# Side-chain replacements in a minibinder against GltC

The site considered here, on the Streptomyces HTH-type transcriptional regulator GltC, posed a problem of mixed chemistry. It combined a β-strand and a neighbouring helix, with nonpolar side chains lying among acidic and basic ones. A binder had to cover that surface while compensating polar groups for the water they lost.

Target sequence, possibly a single domain: MDLRQMEVIVAVADTGGFTAAARRLHVVQSAVSGTVRSLERELGTPLFDRTTHRVALTPAGEAFVPAARATLRAAELTREAVDAVKGQLRGRVTVGTMQGVWAGLHHALAALRTEHPGVVVQLRQAAVADIRQALRDGTVDLAVVALDRQQQRGLTTRLLSREDMVLVASAHRELPGTNPAHEVDLADLAQLPLVDFSPGWAIRYAVDRAFRAAGVERSTTFEVNDIVAAAELVRNDLGVCIMPRSIADRFGDLRQHPFQRHAPNWKIMVVRPPGEAPPAVAALLKHIG

Starting binder, 88 residues: REERARRFFRRAFRFVRDFLRRNGRDRFRIRVRVVYTGDIPYVFVLFRRRSDDSFYLFIFTFDFKKNRARIVLFASSNSYVRLSFRSS

Structure prediction before any mutation:
Amino acid sequence: MDLRQMEVIVAVADTGGFTAAARRLHVVQSAVSGTVRSLERELGTPLFDRTTHRVALTPAGEAFVPAARATLRAAELTREAVDAVKGQLRGRVTVGTMQGVWAGLHHALAALRTEHPGVVVQLRQAAVADIRQALRDGTVDLAVVALDRQQQRGLTTRLLSREDMVLVASAHRELPGTNPAHEVDLADLAQLPLVDFSPGWAIRYAVDRAFRAAGVERSTTFEVNDIVAAAELVRNDLGVCIMPRSIADRFGDLRQHPFQRHAPNWKIMVVRPPGEAPPAVAALLKHIG
Amino acid sequence: REERARRFFRRAFRFVRDFLRRNGRDRFRIRVRVVYTGDIPYVFVLFRRRSDDSFYLFIFTFDFKKNRARIVLFASSNSYVRLSFRSS
């Protein structure tokens, strides 16, 4: 088994077909098919299900592909390590991001590109649930996301920013209870039409955790996958939305209400696998934070 | 641009408000999904009735390059409906 065979398997998995993989690899389809058959014979089991027109992974294929991705990434990093000793910092860094990208990331990317033009940076949005697997298989080299303590387990993390969230409402909406500081409690939200962000978002995870810790149930009226759309729903007085203060600050015509207690909060971290950072990743890390 | 997106959302969400007023504001869970094709946003609004999971799906779009607003209907759990896009 060699790296070329792994590239072929991963290409078939990524594209969903032998013909599309061949096109991506700039070879004929018969070469892809022959490589797959040869590797399956060596392993003694199929990696792909051939009983349909659509290509699917077998259980062995599901185990193989993440390990093959990690191996291919390690091979790339080996070349990059030699280049770094030669004074030629080159390579690819893939950064996983969340919705509501941390503003410092853009500045860090600009600085890195100026300092090391041989390094190519890619951004990919990553759900919190997928971060650990993406880091493990090299799909993402580092991530800038909000995590809680349990989600950080087994990873190298560094805090970039911490903030409480606020309730965002129309300036004209009356809220339950009278409070001179205009503060709200999580329990008060049960009576309000709530705008939540999509499952898998770091904001959503933080809000769910806060309600769970407070023992408060909520009934979501709107679920939305866009921050500007959420703000516009609030502006039209269709609901109220919990946001990090830094995001809420972008909408100056909307009223922010701090929480009296149990405020949802988040910690924006830079996150990567344990161990020494590869040279290109280390170069980026110098500009983060 | 964010300002163009805000204007589009305002129109779409005015429709949502009117729908809820007409059909019972507390009877629905509403999923809003924004998808871009180039610079052109589409907003999918799925109203799902809490009592029986019947639904209404509305699709909104605005063609900024042709300076034209289009609102495209939709599907219902109890009836067949055609999606219509203006591509001209």
């Amino acid at each position: 088994m060699d790296l070329r065979q792994m590239e072929v398997i991963v290409a078939v998995a990524d594209t969903g077909g032998f013909t599309a993989a061949a096109r991506r690899l700039h070879v004929v389809q018969s070469a892809v098919s022959g490589t797959v058959r040869s590797l399956e014979r060596e392993l003694g089991t199929p990696l792909f299900d051939r009983t349909t027109h659509r290509v699917a992974l077998t259980p062995a294929g599901e185990a193989f592909v993440p390990a093959a991705r990690a191996t291919l990434r390690a091979a790339e990093l080996t070349r990059e390590a030699v280049d770094a000793v030669k004074g030629q910092l080159r390579g690819r860094v893939t950064v996983g991001t969340m919705q509501g990208v941390w503003a410092g990331l853009h500045h860090a990317l600009a600085a890195l590109r100026t300092e090391h033009p041989g390094v190519v940076v890619q951004l990919r949005q990553a759900a919190v649930a997928d971060i650990r697997q993406a880091l493990r298989d090299g799909t993402v080299d580092l991530a800038v996301v909000a995590l809680d303590r349990q989600q950080q387990r087994g990873l190298t993390t560094r805090l970039l920013s911490r903030e409480d969230m606020v309730l965002v409402a129309s300036a004209h909406r009356e809220l339950p209870g009278t409070n001179p500081a205009h503060e709200v409690d999580l329990a008060d939200l049960a009576q309000l039409p709530l705008v939540d962000f999509s499952p898998g978002w770091a904001i959503r995870y933080a809000v769910d955790r806060a309600f769970r810790a407070a023992g408060v149930e909520r009934s979501t009226t709107f679920e939305v996958n866009d921050i500007v759309a959420a703000a516009e729903l609030v502006r039209n007085d269709l609901g109220v939305c919990i946001m990090p203060r830094s995001i809420a600050d972008r909408f100056g015509d909307l009223r922010q209400h701090p929480f009296q207690r149990h405020a949802p909060n988040w910690k924006i971290m830079v996150v990567r696998p344990p161990g020494e950072a590869p040279p290109a990743v280390a170069a980026l890390l110098k500009h983060i934070g | 641009r964010e300002e163009r997106a805000r204007r589009f959302f305002r129109r779409a969400f005015r429709f949502v408000r009117d729908f809820l007023r007409r059909n019972g504001r507390d009877r629905f869970r509403i999923r809003v999904r924004v998808v871009y094709t180039g610079d052109i946003p589409y907003v999918f609004v799925l109203f799902r009735r809490r009592s029986d999971d019947s639904f209404y799906l509305f699709i909104f779009t605005f063609d900024f390059k042709k300076n034209r607003a289009r609102i495209v209907l939709f599907a219902s759990s109890n009836s067949y409906v055609r999606l219509s896009f203006r591509s001209s």

All structures, and all gains, losses and neutral effects, were computed rather than measured. Each trial was made from, and compared with, the baseline, meaning the best design up to that point. Residues numbered above 200 belong to the target, and all others named belong to the binder.

## 1. R29S and I30H

In the binder's first strand, R29 grazed target T220 and T221, while I30 formed backbone hydrogen bonds with T221 and E223 and rested against F222. The variant's predicted affinity was far lower than the baseline's. No reliable complex emerged. Polar histidine may have suited the F222 ring poorly, although its effect was not separated from that of R29S.

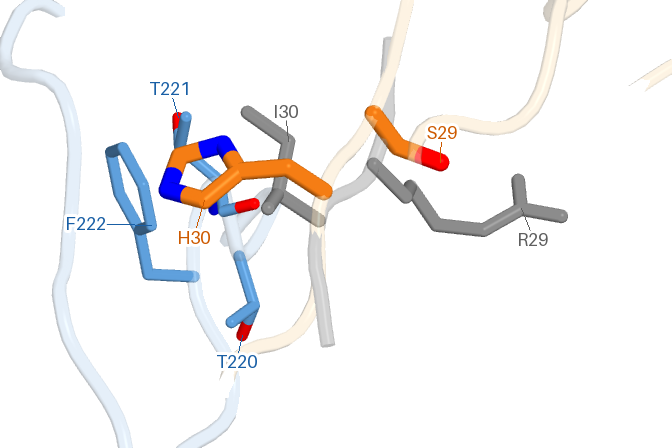
I30H and R29S overlaid on the baseline pose near target T220, T221 and F222, with old side chains gray, new ones orange and target residues blue. Here and below, any dashes link polar atoms that lie close in one sampled model; some don't hold up in repeat predictions, and the text doesn't count them.

## 2. L20R and R33P

L20, in the binder's first helix, lightly touched target F222 and L238, and R33, in the first strand, lay against N225. The replacements were predicted to weaken binding to the target greatly, and the binder could not be placed with confidence. Proline may have distorted the pairing strand, or arginine may have been unwelcome beside nonpolar residues.

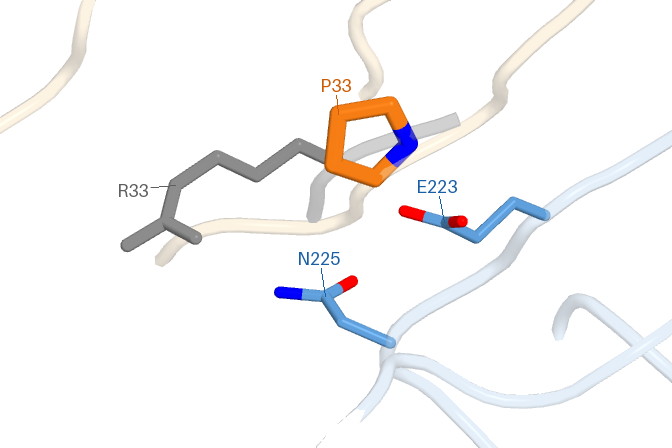
R33P overlaid on the baseline pose near target E223 and N225.

## 3. F13W and I30V

F13, in the first helix, contacted target A229, E232 and L233, while I30 paired with the target strand beside F222. Together the replacements sharply weakened modelled binding. No dependable pose was obtained, and the contacts did not explain why changes that kept an aromatic ring and a β-branched side chain cost so much.

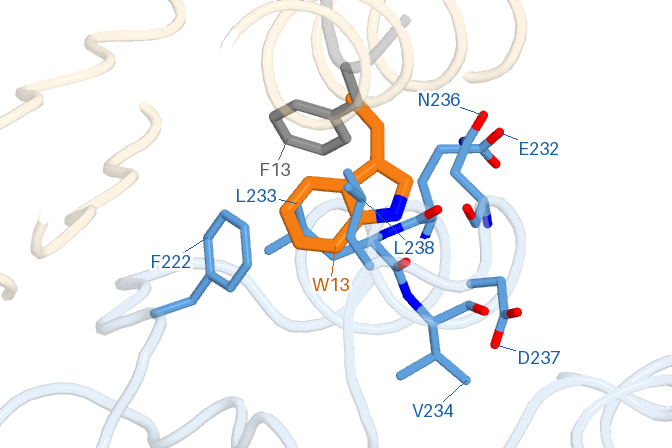
F13W overlaid on the baseline pose near target E232, L233, N236 and L238.

## 4. E2H and V32G

E2, early in the first helix, touched target V228. In the first strand, V32 formed backbone hydrogen bonds with E223 and N225 and packed against V224. Predicted binding under these replacements was severely impaired, with no well-defined complex. Glycine removes the packing side chain and loosens the backbone, which plausibly undermined strand pairing, though E2H may have contributed.

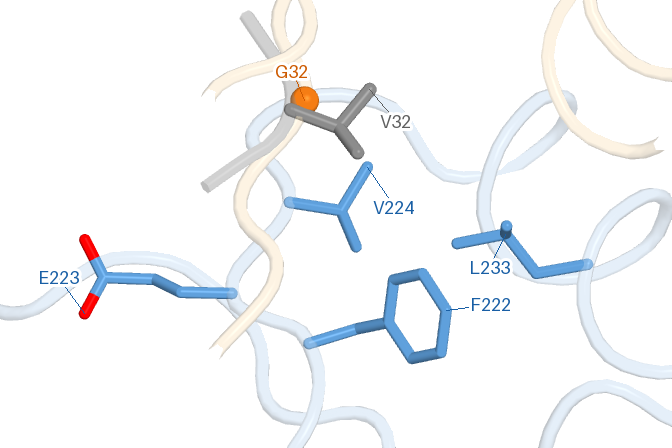
V32G overlaid on the baseline pose near target F222, E223, V224 and L233.

## 5. F9Y and V32G

F9, in the first helix, covered target V228, A229 and E232, and V32 sat against V224. The variant's computed affinity fell far below the baseline's, and its placement was uncertain. Because V32G was shared with the preceding trial, it was the likelier cause.

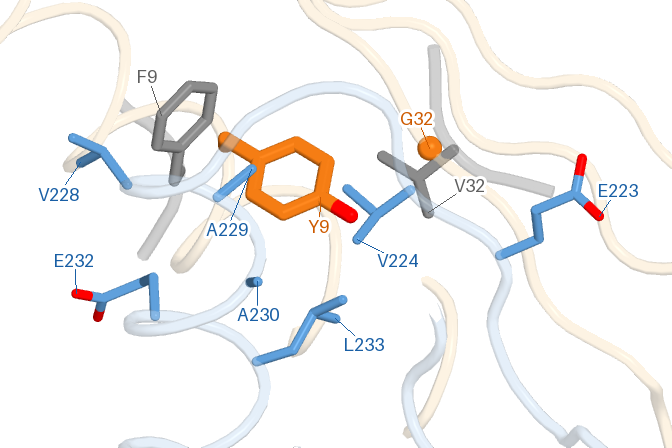
F9Y and V32G overlaid on the baseline pose near target V224, V228, A229 and E232.

## 6. R17F and V32S

R17, in the first helix, leaned on target L238, while V32 bonded to the target strand and contacted V224. These replacements greatly weakened predicted binding to the target, leaving no trustworthy pose. Serine is smaller and more polar than valine and favors strands less, so the result was consistent with a need for nonpolar bulk at position 32, without excluding R17F.

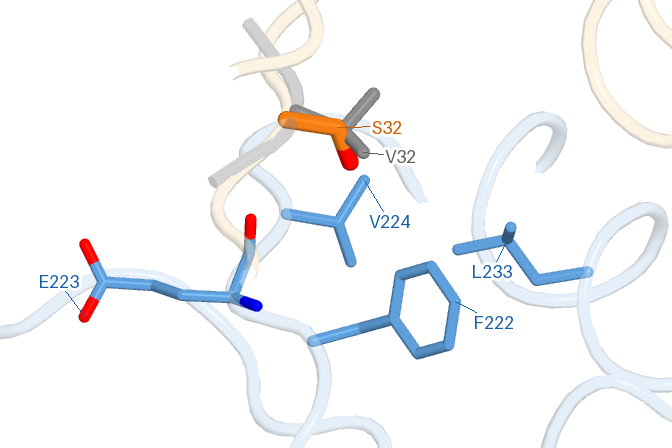
V32S overlaid on the baseline pose near target F222, E223, V224 and L233.

## 7. F9R and V34K

F9 lay over target V228, A229 and E232. V34, in the first strand, touched D226 and hydrogen-bonded through its backbone to N225. The pair was computed to weaken binding drastically, and no convincing interface formed. Long, charged side chains probably substituted poorly for nonpolar packing, even with acidic target residues nearby.

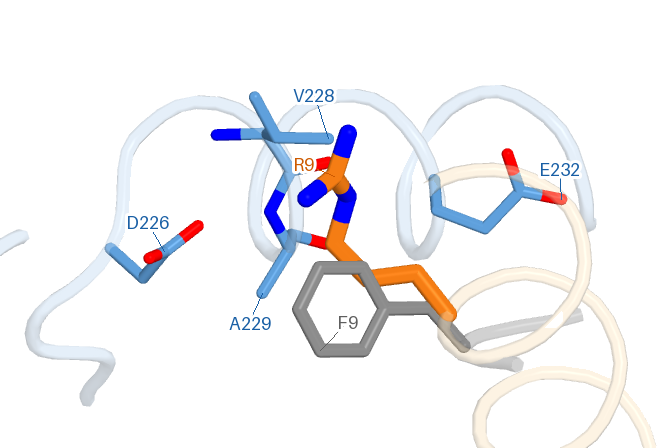
F9R overlaid on the baseline pose near target D226, V228, A229 and E232.

## 8. F13L and R29Q

F13 packed against target A229, E232 and L233, whereas R29 only brushed T220 and T221. Modelled binding under these replacements was impaired. L13 kept E232 and L233 but lost A229, and Q29 remained as peripheral as the arginine. This suggested that leucine covered the target helix less well than an aromatic ring did.

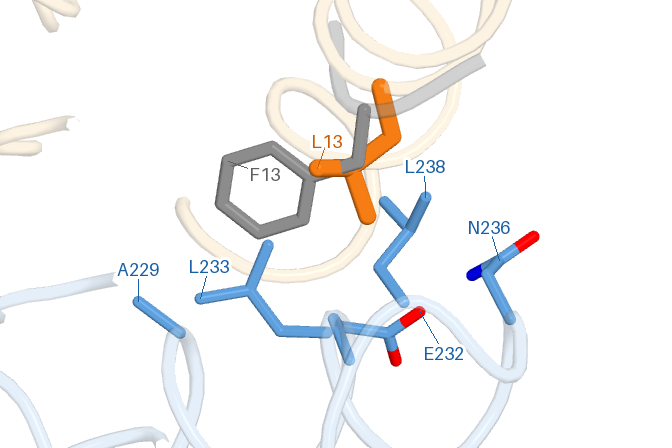
F13L beside target A229, E232, L233, N236 and L238.

## 9. L20R and Y36R

L20 made marginal contact with target F222 and L238, as did Y36, in the first strand, with D226. The variant's expected affinity was much lower than the baseline's, and no reliable pose was found. Such light contacts hardly explained the loss. The added charges might have disturbed the binder's own fold.

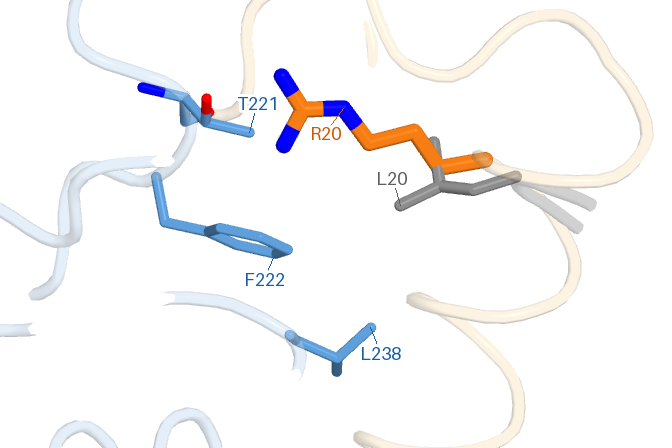
L20R overlaid on the baseline pose near target T221, F222 and L238.

## 10. L20F and R31H

L20 skimmed target F222 and L238, and R31, in the first strand, formed a salt bridge with E223. The replacements were predicted to weaken binding to the target severely, leaving the bound arrangement unresolved. Every variant lacking L20 had fared badly, which hinted that leucine's shape mattered, but it was never replaced alone.

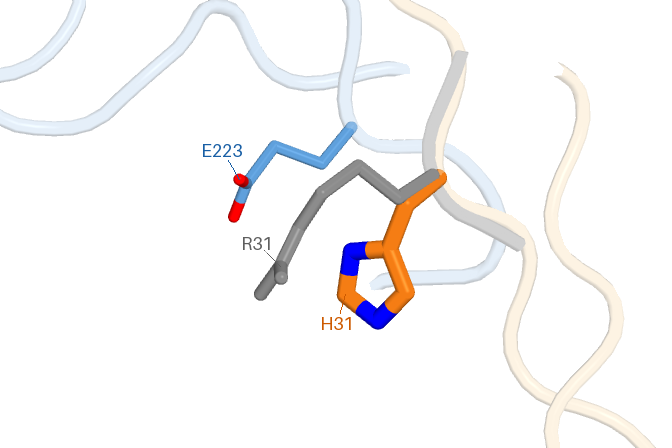
R31H overlaid on the baseline pose near target E223.

## 11. F9M and F28M

F9 contacted target V228, A229 and E232, while F28, in the first strand, scarcely reached T221. The methionines weakened computed binding. Both kept their predecessors' contacts, and binder R10 came close to the like-charged target R235. That repulsion, or the exchange of rigid rings for flexible chains, could have accounted for the decline.

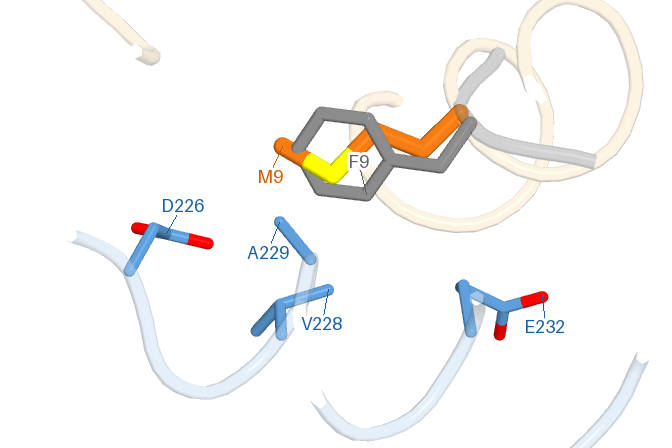
F9M beside target D226, V228, A229 and E232.

## 12. F13M and R17M

F13 rested on target A229, E232 and L233, and R17 on L238. Binding under these replacements was predicted to be impaired, so the starting design remained the baseline. M13 retained only L233, although M17 reached N236 as well as L238. Binder E2 also lost V228, and F9 lost E232. As with leucine, removing the ring at position 13 appeared to loosen the packing between helices.

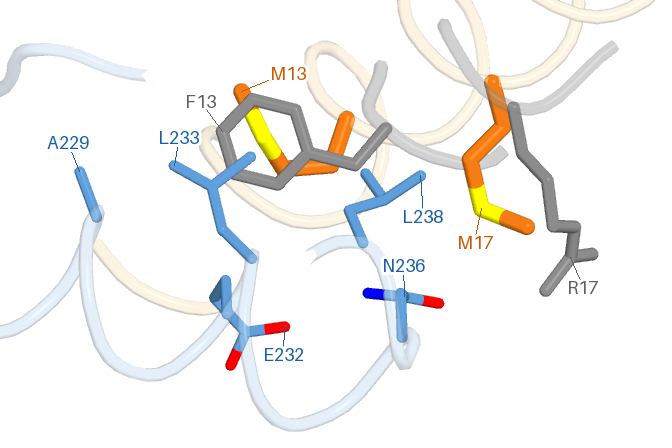
F13M and R17M beside target A229, E232, L233, N236 and L238.

## 13. I30V and R31V

I30 paired with target T221 and E223 and touched F222, while R31 held the salt bridge to E223. The variant's predicted affinity was higher than the baseline's, and both replacements were carried forward.

V30 preserved the backbone bonds and the F222 contact. V31 hardly touched E223, but binder R29 took over the salt bridge, while also nearing the like-charged target R204. Valine's preference for β-structure may have steadied the strand, and the charge pair evidently did not have to come from position 31.

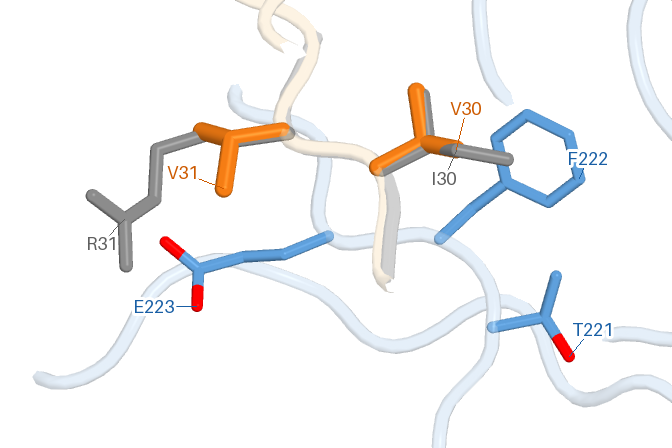
I30V and R31V beside target T221, F222 and E223.

## 14. A5L and L73V

Neither A5, in the first helix, nor L73, in the fourth strand, had a persistent target contact. The replacements left predicted binding to the target essentially unchanged and were not kept. The new side chains likewise made no lasting contact. Binder R10 lost its salt bridge with target E232, suggesting that this pair contributed little.

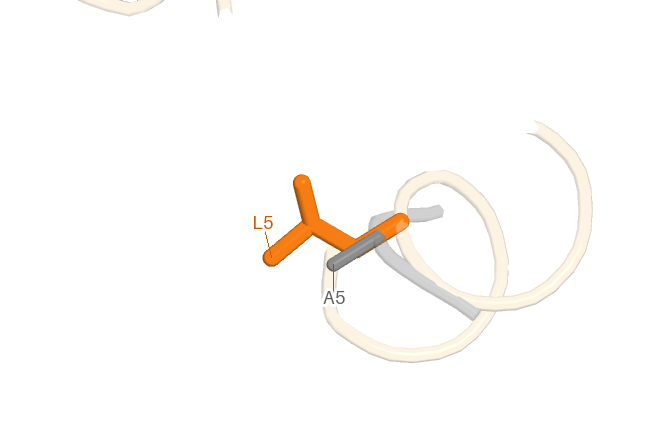
A5L, with no target residue near enough to be drawn.

## 15. F9Y and F15E

In the current baseline, F9 touched target D226, V228, A229 and E232, whereas F15, in the same helix, had no stable contact. The pair improved modelled binding and entered the baseline.

Y9 kept only A229 and E232, and E15 did not engage the target. Binder R6 gained packing against R235 and a salt bridge with D253, F13 exchanged A229 for L238, and R10 lost its contacts with E232. The helix may have settled into a better position, or glutamate may have suited this arginine-rich binder. Neither replacement could be credited alone.

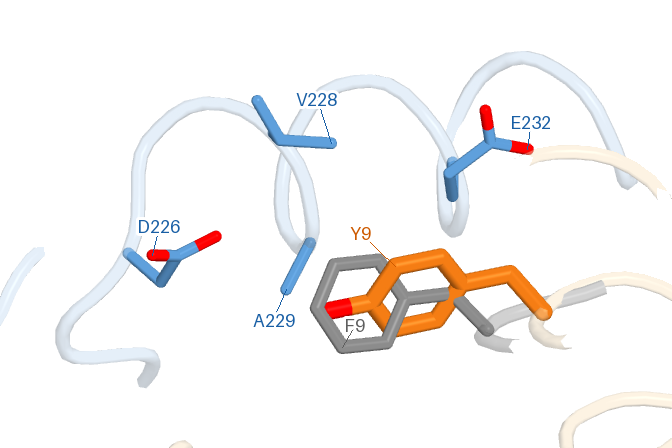
F9Y beside target D226, V228, A229 and E232.

## 16. V30N and R50Q

V30 paired with target T221 and E223 and packed against F222, and R50, in a binder loop, hydrogen-bonded to the T220 backbone. Computed binding under these replacements was greatly impaired, with no credible pose, and they were discarded. Like histidine earlier, asparagine put a polar group where a nonpolar one had met F222. This was a plausible cause, although R50Q may also have mattered.

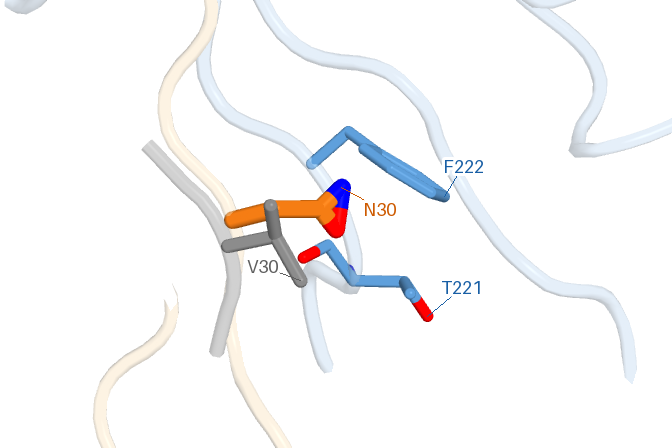
V30N overlaid on the baseline pose near target T221 and F222.

## 17. F13W and V31I

F13 now contacted target E232, L233 and L238, and V31 grazed E223. The variant's predicted affinity exceeded the baseline's, and both replacements were retained.

W13 kept the ring's contacts and added N236, while I31 stayed at the fringe of E223. The larger indole probably covered more surface, though isoleucine's share was not isolated. F13W with I30V had fared very badly in trial 3, so their effect apparently depended on the residues at positions 9, 15 or 31.

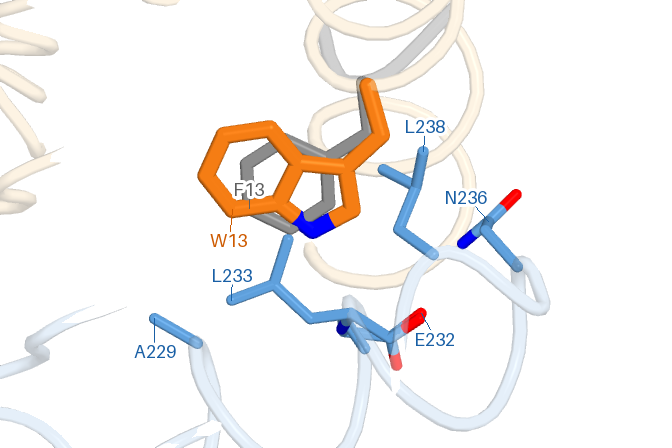
F13W beside target A229, E232, L233, N236 and L238.

## The final design and the target's preferences

The trial 17 variant was the best overall, with predicted binding far better than that of the starting design. It carried F9Y, F13W, F15E, I30V and R31I, and its interface was modelled with confidence.

Final binder: REERARRFYRRAWREVRDFLRRNGRDRFRVIVRVVYTGDIPYVFVLFRRRSDDSFYLFIFTFDFKKNRARIVLFASSNSYVRLSFRSS

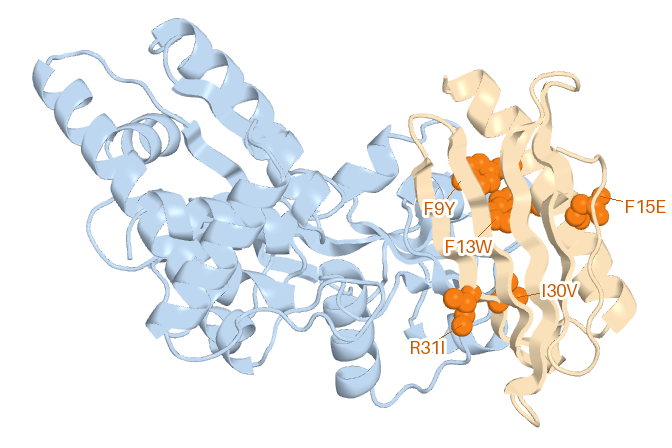
The final complex, with the target pale blue, the binder pale orange and side chains differing from the start as orange spheres.

The predictions favored a binder strand hydrogen-bonded through positions 30, 32 and 34 to target T221, E223 and N225, with nonpolar β-branched side chains against F222, V224 and D226. Position 31 accepted valine or isoleucine, and in the final design R29 and R33 supplied the positive charge for E223, while R50 hydrogen-bonded to S219 and T220.

On the binder helix, they favored aromatic residues at positions 9 and 13, finally tyrosine against A229 and E232 and tryptophan across E232, L233, N236 and L238. Around these, V16 met F222, R17 engaged N236 and L238, and R6 paired with D253.

They disfavored polar residues at position 30, glycine or serine at 32, proline at 33, lysine at 34, nonaromatic residues at 9 or 13, and the loss of L20. Because replacements were always made in pairs, each preference remained an inference that could change with the surrounding sequence.